# Nanobody against a Saprospiraceae 2Fe-2S domain: mutations at the interface

The surface covered here is a patch where two kinds of terrain meet. One part is built from strands and offers greasy and mixed side chains: Y7, I8 and R9, with D15, I99 and I100 close by. The other is made of loops and is more polar, with H57, E59, T81, N82 and Q97. The target is the 2Fe-2S iron-sulfur cluster binding domain-containing protein from a Saprospiraceae bacterium, and the binder is a nanobody. Residues are numbered sequentially along each chain shown.

Target sequence: MEWLTVYIRDKNQIDHAIQIPNEASYSLMELLKASELPILGTCGGMALCASCHIYVHSENILPGMKDAEELLLDSLVNSQTNSRLSCQIPVGDYLDQLIIEIADQ

Starting binder sequence: QVQLVESGGGLVQAGGSLRLSCAASGITVSEKLMAWYRQDPGKQRALVARILPDGGIKYDDSVKGRFTISRDNAKNTVHLQMNSLKPEDTAVYYCNAREVFGRDGYWGQGTQVTVSS

Backbone model:
Amino acid sequence: MEWLTVYIRDKNQIDHAIQIPNEASYSLMELLKASELPILGTCGGMALCASCHIYVHSENILPGMKDAEELLLDSLVNSQTNSRLSCQIPVGDYLDQLIIEIADQ
Amino acid sequence: QVQLVESGGGLVQAGGSLRLSCAASGITVSEKLMAWYRQDPGKQRALVARILPDGGIKYDDSVKGRFTISRDNAKNTVHLQMNSLKPEDTAVYYCNAREVFGRDGYWGQGTQVTVSS
């Protein structure tokens, strides 16, 4: 099983480097939650709340936003051009060496 | 007052080597995400290699095994050793420095690399 490295700044400004399995049936949010980082909310993964909001700081080319994700992000005061919802990003090879920051709610 | 100055570009035959250098002032290279990008005419700059403060390195797939990024903290300089050069490596190469968890950065002026067949 191939492992991917993801670099994370959590909501408490603590930096982490974690290993996640390259398993396409999961979303990025699901693997972040499984890593037991104390930083993610309890969003159901349906792009209906901002608890999985992240800023992408690296050059990874991620799958494009769907309309629901874009609409929710447009409604957030702290949204930026590099904002994504981690629940909307499937796990894949494109995540290796990803650098993200958990957005503050 | 941040400056990044690239050097080491030039004309080289295919199969040859070049060593690019990026001398930095106004920042500390060991504390930044330091990167080399390339730009082809009419295209956006593309990542070639980058190094994180913790030493984590990423290469574009097309240069893996041929290029090596490194950092000399004492001289506040980042290098790109370019071996086994190919004509398709011809481009302007830029040094970039930025915060790991940030969006803004600083760019050098670029150095031309030309690989003749």

Every structure and every binding effect on this page is computed from models, not measured, so read each one as a prediction.

In the starting binder, F101 in CDR3 is the broadest contact, packing on Y7, I8, R9, D15, H57, I99 and I100. Beside it, V100 packs on I99, R98 hydrogen-bonds to the backbone of H57, the backbone of G102 hydrogen-bonds to H57, and R103 reaches T81 and N82. From CDR2, R50 hydrogen-bonds to the backbone of Q97 and L52 packs on Y7. L47, a framework residue, packs on E59.

Each step below mutates the current lead, which begins as the starting binder.

## V100I

In terms of binding the target, V100I presumably makes the binder inferior to the current lead, which stays unchanged. V100 sits in CDR3 and packs on the target's I99. The model offers no dependable placement for the variant, so the contacts of I100 can't be read. Both side chains are greasy and similar in size, and the contacts don't explain the drop.

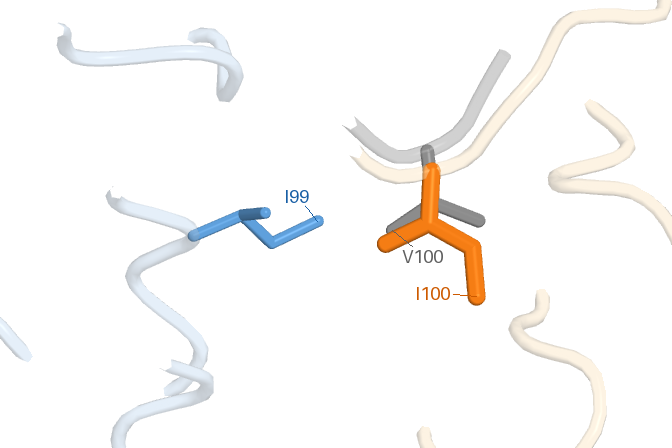
V100I in close-up, with the old side chain in gray, the new one in orange and the target's I99 in blue. These views use one predicted model apiece and draw its polar contacts as dashes; the text goes by what most predictions agree on, which may be fewer bonds.

## R103Y

With R103Y, predicted binding holds steady, and the lead is not replaced. R103 is a CDR3 residue that hydrogen-bonds to the target's T81 and packs on N82. Y103 keeps no lasting contact with the target. Since those contacts vanish at no predicted cost, they probably contribute little in this design.

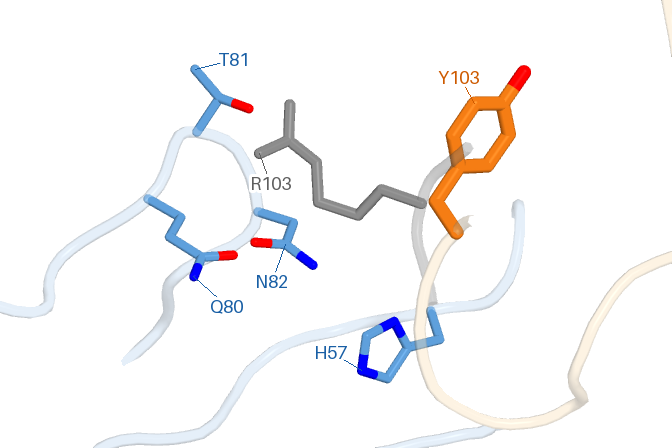
R103Y in close-up, near the target's H57, Q80, T81 and N82.

## R98K, F101I and R103N

The combination of R98K, F101I and R103N, compared with the current lead, is predicted to reduce affinity for the target sharply, so it is dropped. All three positions are in CDR3. R98 hydrogen-bonds to the backbone of H57, F101 spreads over Y7, I8, R9, D15, H57, I99 and I100, and R103 touches T81 and N82. The variant can't be docked with any certainty. Replacing a large aromatic ring with a smaller aliphatic side chain may be part of the trouble, but the three mutations can't be separated here.

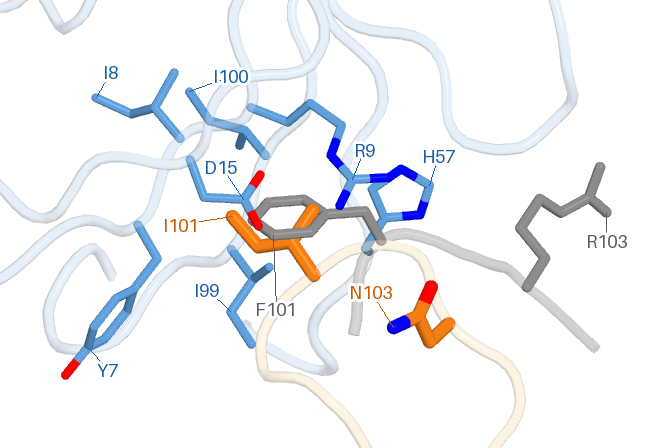
F101I and R103N in close-up, with the target's Y7, I8, R9, D15, H57, I99 and I100.

## L52A

In terms of binding the target, L52A presumably makes the binder far superior to the current lead, and it becomes the new lead. L52, in CDR2, packs on the target's Y7, whereas A52 only grazes it. Nearby, D54 now hydrogen-bonds to Y7 and packs on it, and R50 forms a salt bridge with E59. In exchange, F101 loses its packing on H57 and R103 its hydrogen bond to T81. A likely reason is that the smaller side chain leaves room for the polar D54 to use Y7.

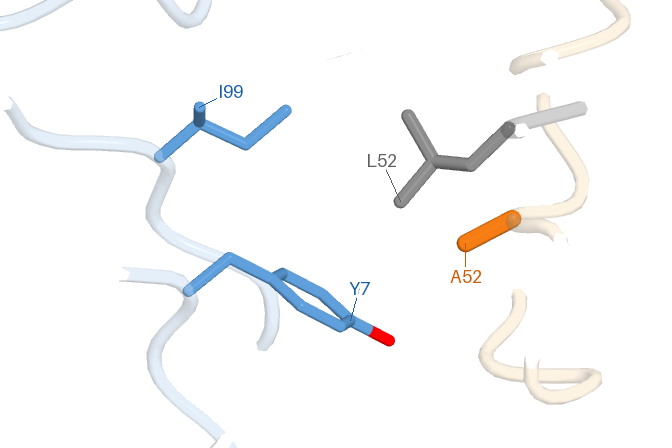
L52A in close-up, with the target's Y7 and I99.

## R50I, D54L and K58N

With R50I, D54L and K58N together, predicted binding weakens greatly, and the lead stands. These are all CDR2 positions. In the lead, R50 pairs with E59 and hydrogen-bonds to the backbone of Q97, D54 hydrogen-bonds to Y7 and packs on it, and K58 forms a salt bridge with E59 while packing on E59 and Q97. The variant's pose is too uncertain to read. The mutations remove all three charges at once, which plausibly hurts beside the acidic E59, though no single change can be blamed.

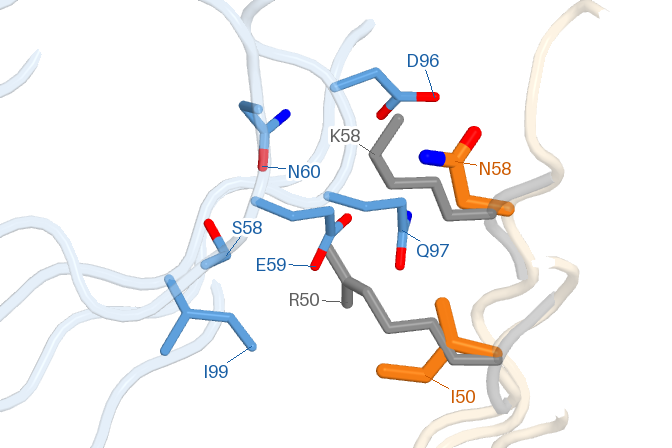
R50I and K58N in close-up, the variant laid onto the earlier design's pose, with the target's S58, E59, N60, D96, Q97 and I99.

## R50Y, R98E and F101N

The set R50Y, R98E and F101N, compared with the current lead, is predicted to reduce affinity for the target by a wide margin, and it is not kept. R50 is the CDR2 arginine that binds E59 and the backbone of Q97. In CDR3, R98 holds the backbone of H57, and F101 packs on Y7, I8, R9, D15, I99 and I100. Again the model can't settle on a pose. The set trades away two positive charges and the aromatic ring, and the result doesn't show which loss matters most.

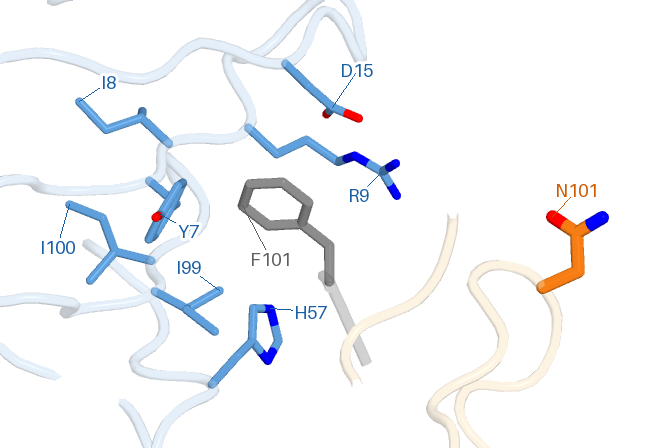
F101N in close-up, the variant laid onto the earlier design's pose, with the target's Y7, I8, R9, D15, H57, I99 and I100.

## D104E

In terms of binding the target, D104E presumably makes the binder on par with the current lead, which is retained. D104 lies towards the end of CDR3 and has no lasting contact with the target, and neither does E104. The mutation keeps the negative charge and adds a little length, so a neutral result is unsurprising.

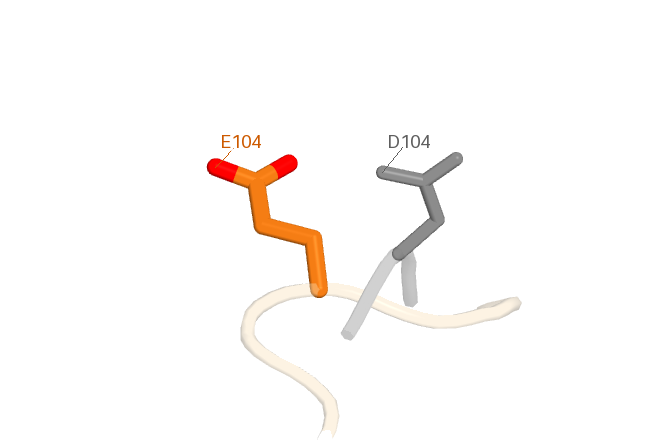
D104E in close-up, with no target residue near enough to be drawn.

## D54K

With D54K, predicted binding weakens severely, and the lead carries on without it. D54 is the CDR2 residue that hydrogen-bonds to the target's Y7 and packs on it. For K54 no trustworthy pose emerges, so its new contacts are unknown. The mutation swaps a negative side chain for a longer, positive one, which probably doesn't suit this spot next to Y7.

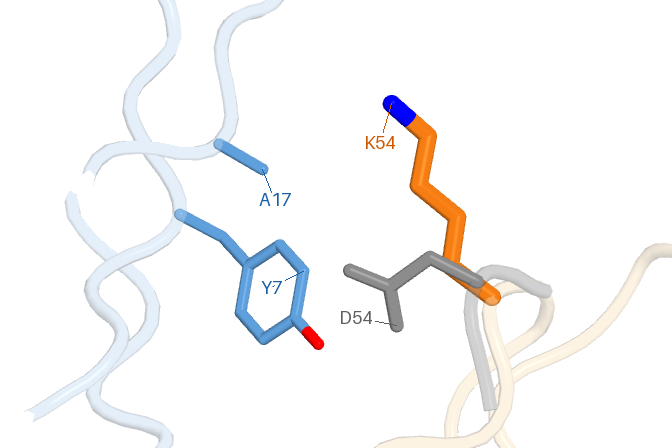
D54K in close-up, with the target's Y7 and A17.

## R50K

R50K, compared with the current lead, is predicted to reduce affinity for the target strongly, and R50 remains in place. This CDR2 arginine forms a salt bridge with E59 and hydrogen-bonds to the backbone of Q97. The variant has no well-defined pose. Lysine is also positively charged, so charge alone is presumably not enough here.

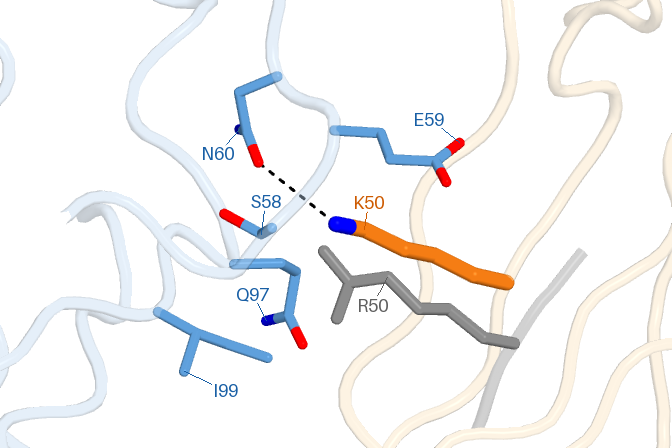
R50K in close-up, with the target's S58, E59, N60, Q97 and I99.

## G102N

In terms of binding the target, G102N presumably makes the binder superior to the current lead, and it is carried forward. Position 102 is in CDR3, next to F101. In the lead, G102 has no lasting contact with the target, and N102 makes none either. The differences appear elsewhere: R50 gains a hydrogen bond to N60, and R103 now packs on H57. Any benefit is therefore probably indirect, and the contacts don't show how it arises.

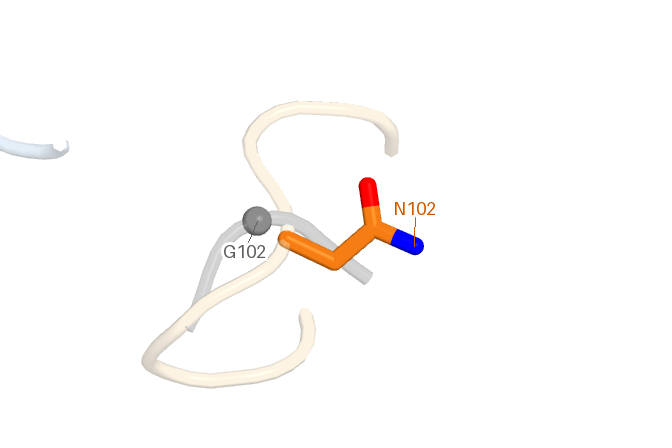
G102N in close-up, with no target residue near enough to be drawn.

## T28I

With T28I, predicted binding holds steady, and the lead keeps its threonine. T28 is in CDR1 and doesn't hold on to any target residue. I28 doesn't either. Trading a polar side chain for a greasy one seems to matter little where the target is out of reach.

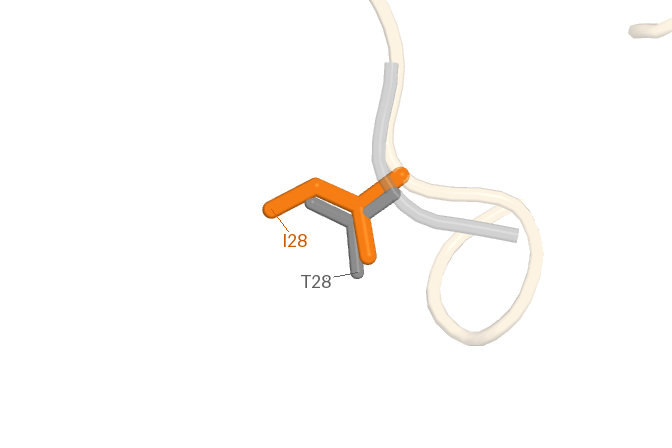
T28I in close-up, with no target residue near enough to be drawn.

## V100M, R103E and D104E

The trio V100M, R103E and D104E, compared with the current lead, is predicted to enhance affinity for the target, and it becomes the new lead. All three are in CDR3. V100 packs on I99, while M100 packs on both I99 and Y7. R103 packs on H57, and E103 keeps that packing and adds a hydrogen bond to H57. Position 104 stays out of contact. The longer, flexible methionine may help by reaching Y7, but the trio was modeled as a unit, so the gain can't be assigned. D104E alone is predicted to be neutral in an earlier lead.

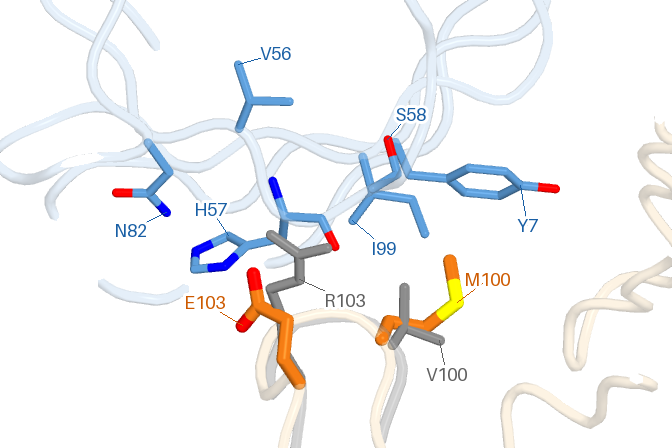
V100M and R103E in close-up, with the target's Y7, V56, H57, S58, N82 and I99.

## K58N

In terms of binding the target, K58N presumably makes the binder inferior to the current lead, so K58 stays. This CDR2 lysine forms a salt bridge with E59 and packs on E59 and Q97. N58 keeps the packing on Q97 and hydrogen-bonds to the backbone of D96, but no longer touches E59. Y37 picks up a hydrogen bond to E59, while R50 loses its packing there and its hydrogen bond to N60. The likely cost is a positive charge opposite an acidic residue.

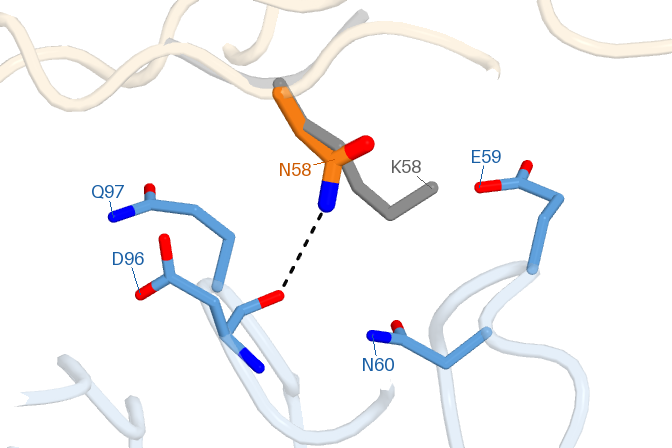
K58N in close-up, with the target's E59, N60, D96 and Q97.

## K58T, R98I and F101L

With K58T, R98I and F101L combined, predicted binding weakens drastically, and the lead is untouched. K58 in CDR2 pairs with E59. In CDR3, R98 hydrogen-bonds to the backbone of H57, and F101 packs on Y7, I8, R9, D15, H57, I99 and I100. The variant's pose is unreliable. Two positive charges and an aromatic ring go together, so the damage is plausible but can't be divided among them.

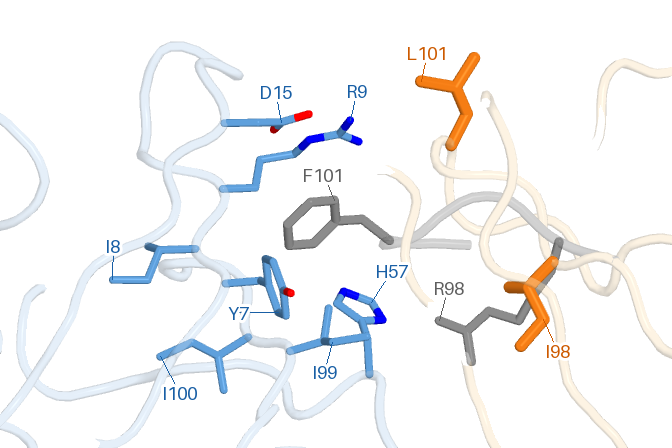
R98I and F101L in close-up, the variant laid onto the earlier design's pose, with the target's Y7, I8, R9, D15, H57, I99 and I100.

## I57H

I57H, compared with the current lead, is predicted to preserve affinity for the target, and the lead remains as it is. I57 sits at the edge of the CDR2 contact and only brushes Q97. H57 of the binder, not to be confused with the target's own H57, does the same. So slight a contact probably leaves the choice of side chain fairly open.

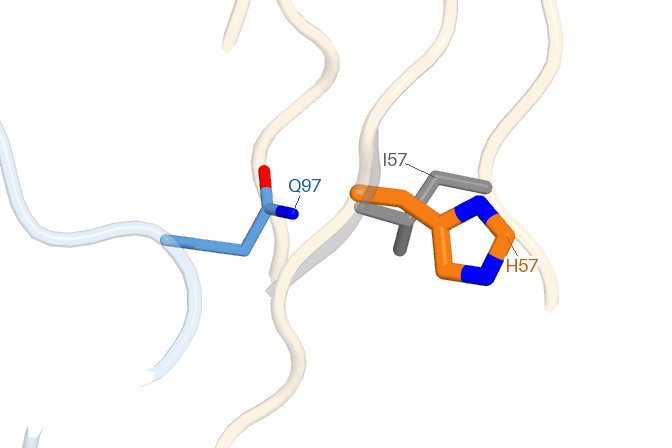
I57H in close-up, with the target's Q97.

## R50L

In terms of binding the target, R50L presumably makes the binder far inferior to the current lead, and it is set aside. R50 now packs on E59, forms a salt bridge with it, and hydrogen-bonds to N60 and to the backbone of Q97. L50 has no lasting contact with the target. Y37 moves in to pack on E59 and hydrogen-bond to it, but L47 loses its packing on E59 and K58 its salt bridge. A greasy, uncharged side chain can't replace the arginine's polar contacts.

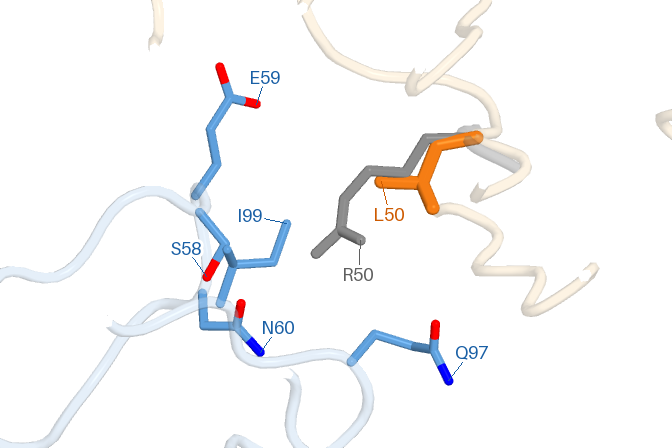
R50L in close-up, with the target's S58, E59, N60, Q97 and I99.

## I57T

With I57T, predicted binding holds steady, and I57 is kept. Like the isoleucine, T57 makes only a marginal contact with Q97. Here a small polar side chain appears to do as well as a greasy one.

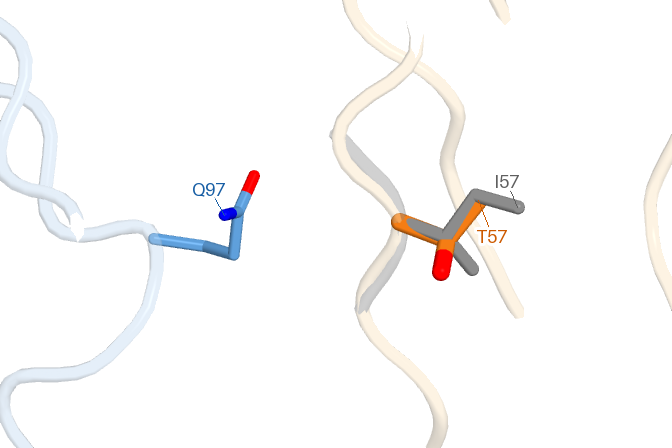
I57T in close-up, with the target's Q97.

## F101S

F101S, compared with the current lead, is predicted to reduce affinity for the target, and F101 stays. The phenylalanine packs on Y7, I8, R9, D15, H57, I99 and I100. S101 packs on R9 alone. The serine is small and polar, so it presumably can't fill the greasy surface the ring covers.

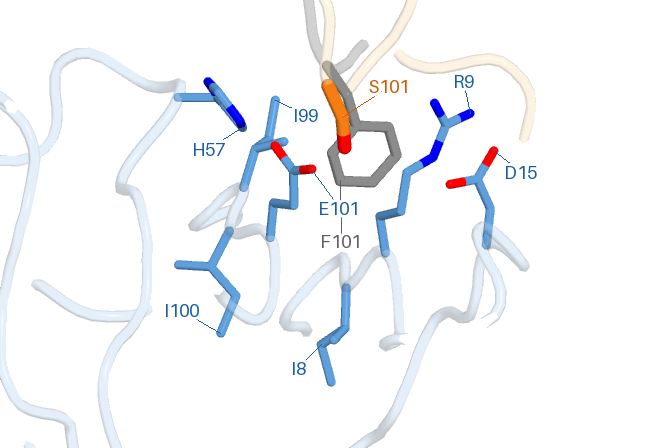
F101S in close-up, with the target's I8, R9, D15, H57, I99, I100 and E101.

## R50K, on the present lead

In terms of binding the target, R50K presumably makes the binder inferior to the current lead here as well, so the arginine stays. K50 still packs on E59 and forms a salt bridge with it, but the hydrogen bonds to N60 and to the backbone of Q97 are gone. K58 also loses its salt bridge with E59. Keeping the charge seems to preserve only part of what arginine does.

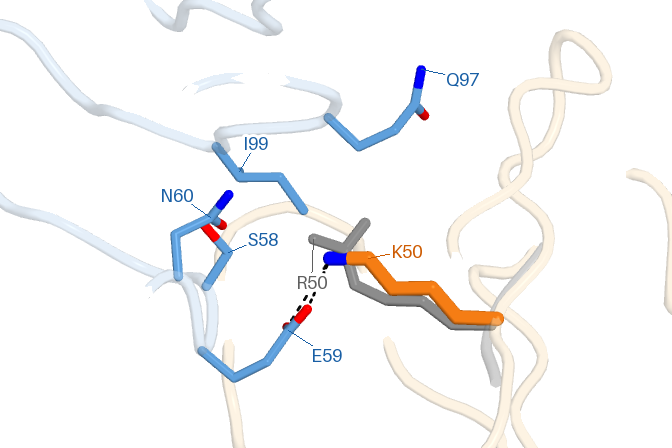
R50K in close-up, with the target's S58, E59, N60, Q97 and I99.

## The final design

The overall best is the lead that carries L52A, G102N, V100M, R103E and D104E. It is predicted to bind far better than the starting binder, and its modeled interface is confident.

Final binder sequence: QVQLVESGGGLVQAGGSLRLSCAASGITVSEKLMAWYRQDPGKQRALVARIAPDGGIKYDDSVKGRFTISRDNAKNTVHLQMNSLKPEDTAVYYCNAREMFNEEGYWGQGTQVTVSS

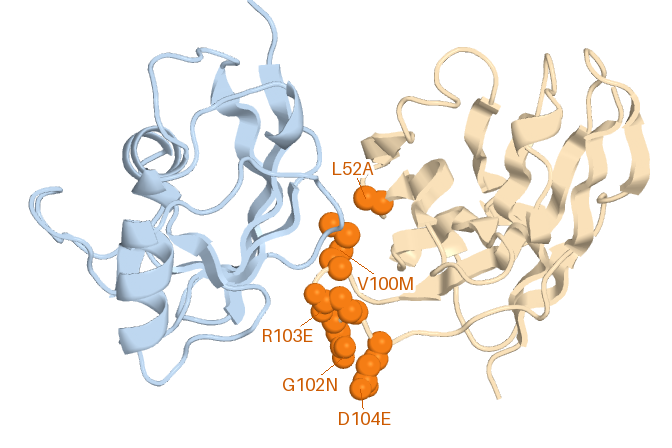
The whole final complex, with the target in pale blue, the binder in pale orange and the side chains that differ from the start as orange spheres.

## What this target wants from a binder

The predictions favor a large aromatic side chain at 101, set against the strand surface around Y7, I8, I99 and I100. Serine there is predicted to be worse on its own, and isoleucine, asparagine and leucine appear only in combinations that fail.

Around E59, they favor positive charge. Arginine at 50 looks hard to replace: lysine and leucine both lose ground when tested alone. Lysine at 58 is preferred over asparagine. L47 also packs on E59, but no mutation tests it.

Next to Y7, the predictions favor a small residue at 52 and an acidic one at 54, and lysine at 54 is best avoided. R98 holds the backbone of H57 and is worth keeping, though its replacements are only ever tried alongside other mutations.

Position 100 suits methionine in the final combination, while isoleucine is predicted to be worse than valine in the starting binder. Position 103 is more tolerant: tyrosine is neutral there, and glutamate belongs to a successful trio. Asparagine at 102 is favored without a direct contact to explain it. Positions 28, 57 and 104 touch the target little or not at all, and the single mutations tried there are predicted to change almost nothing.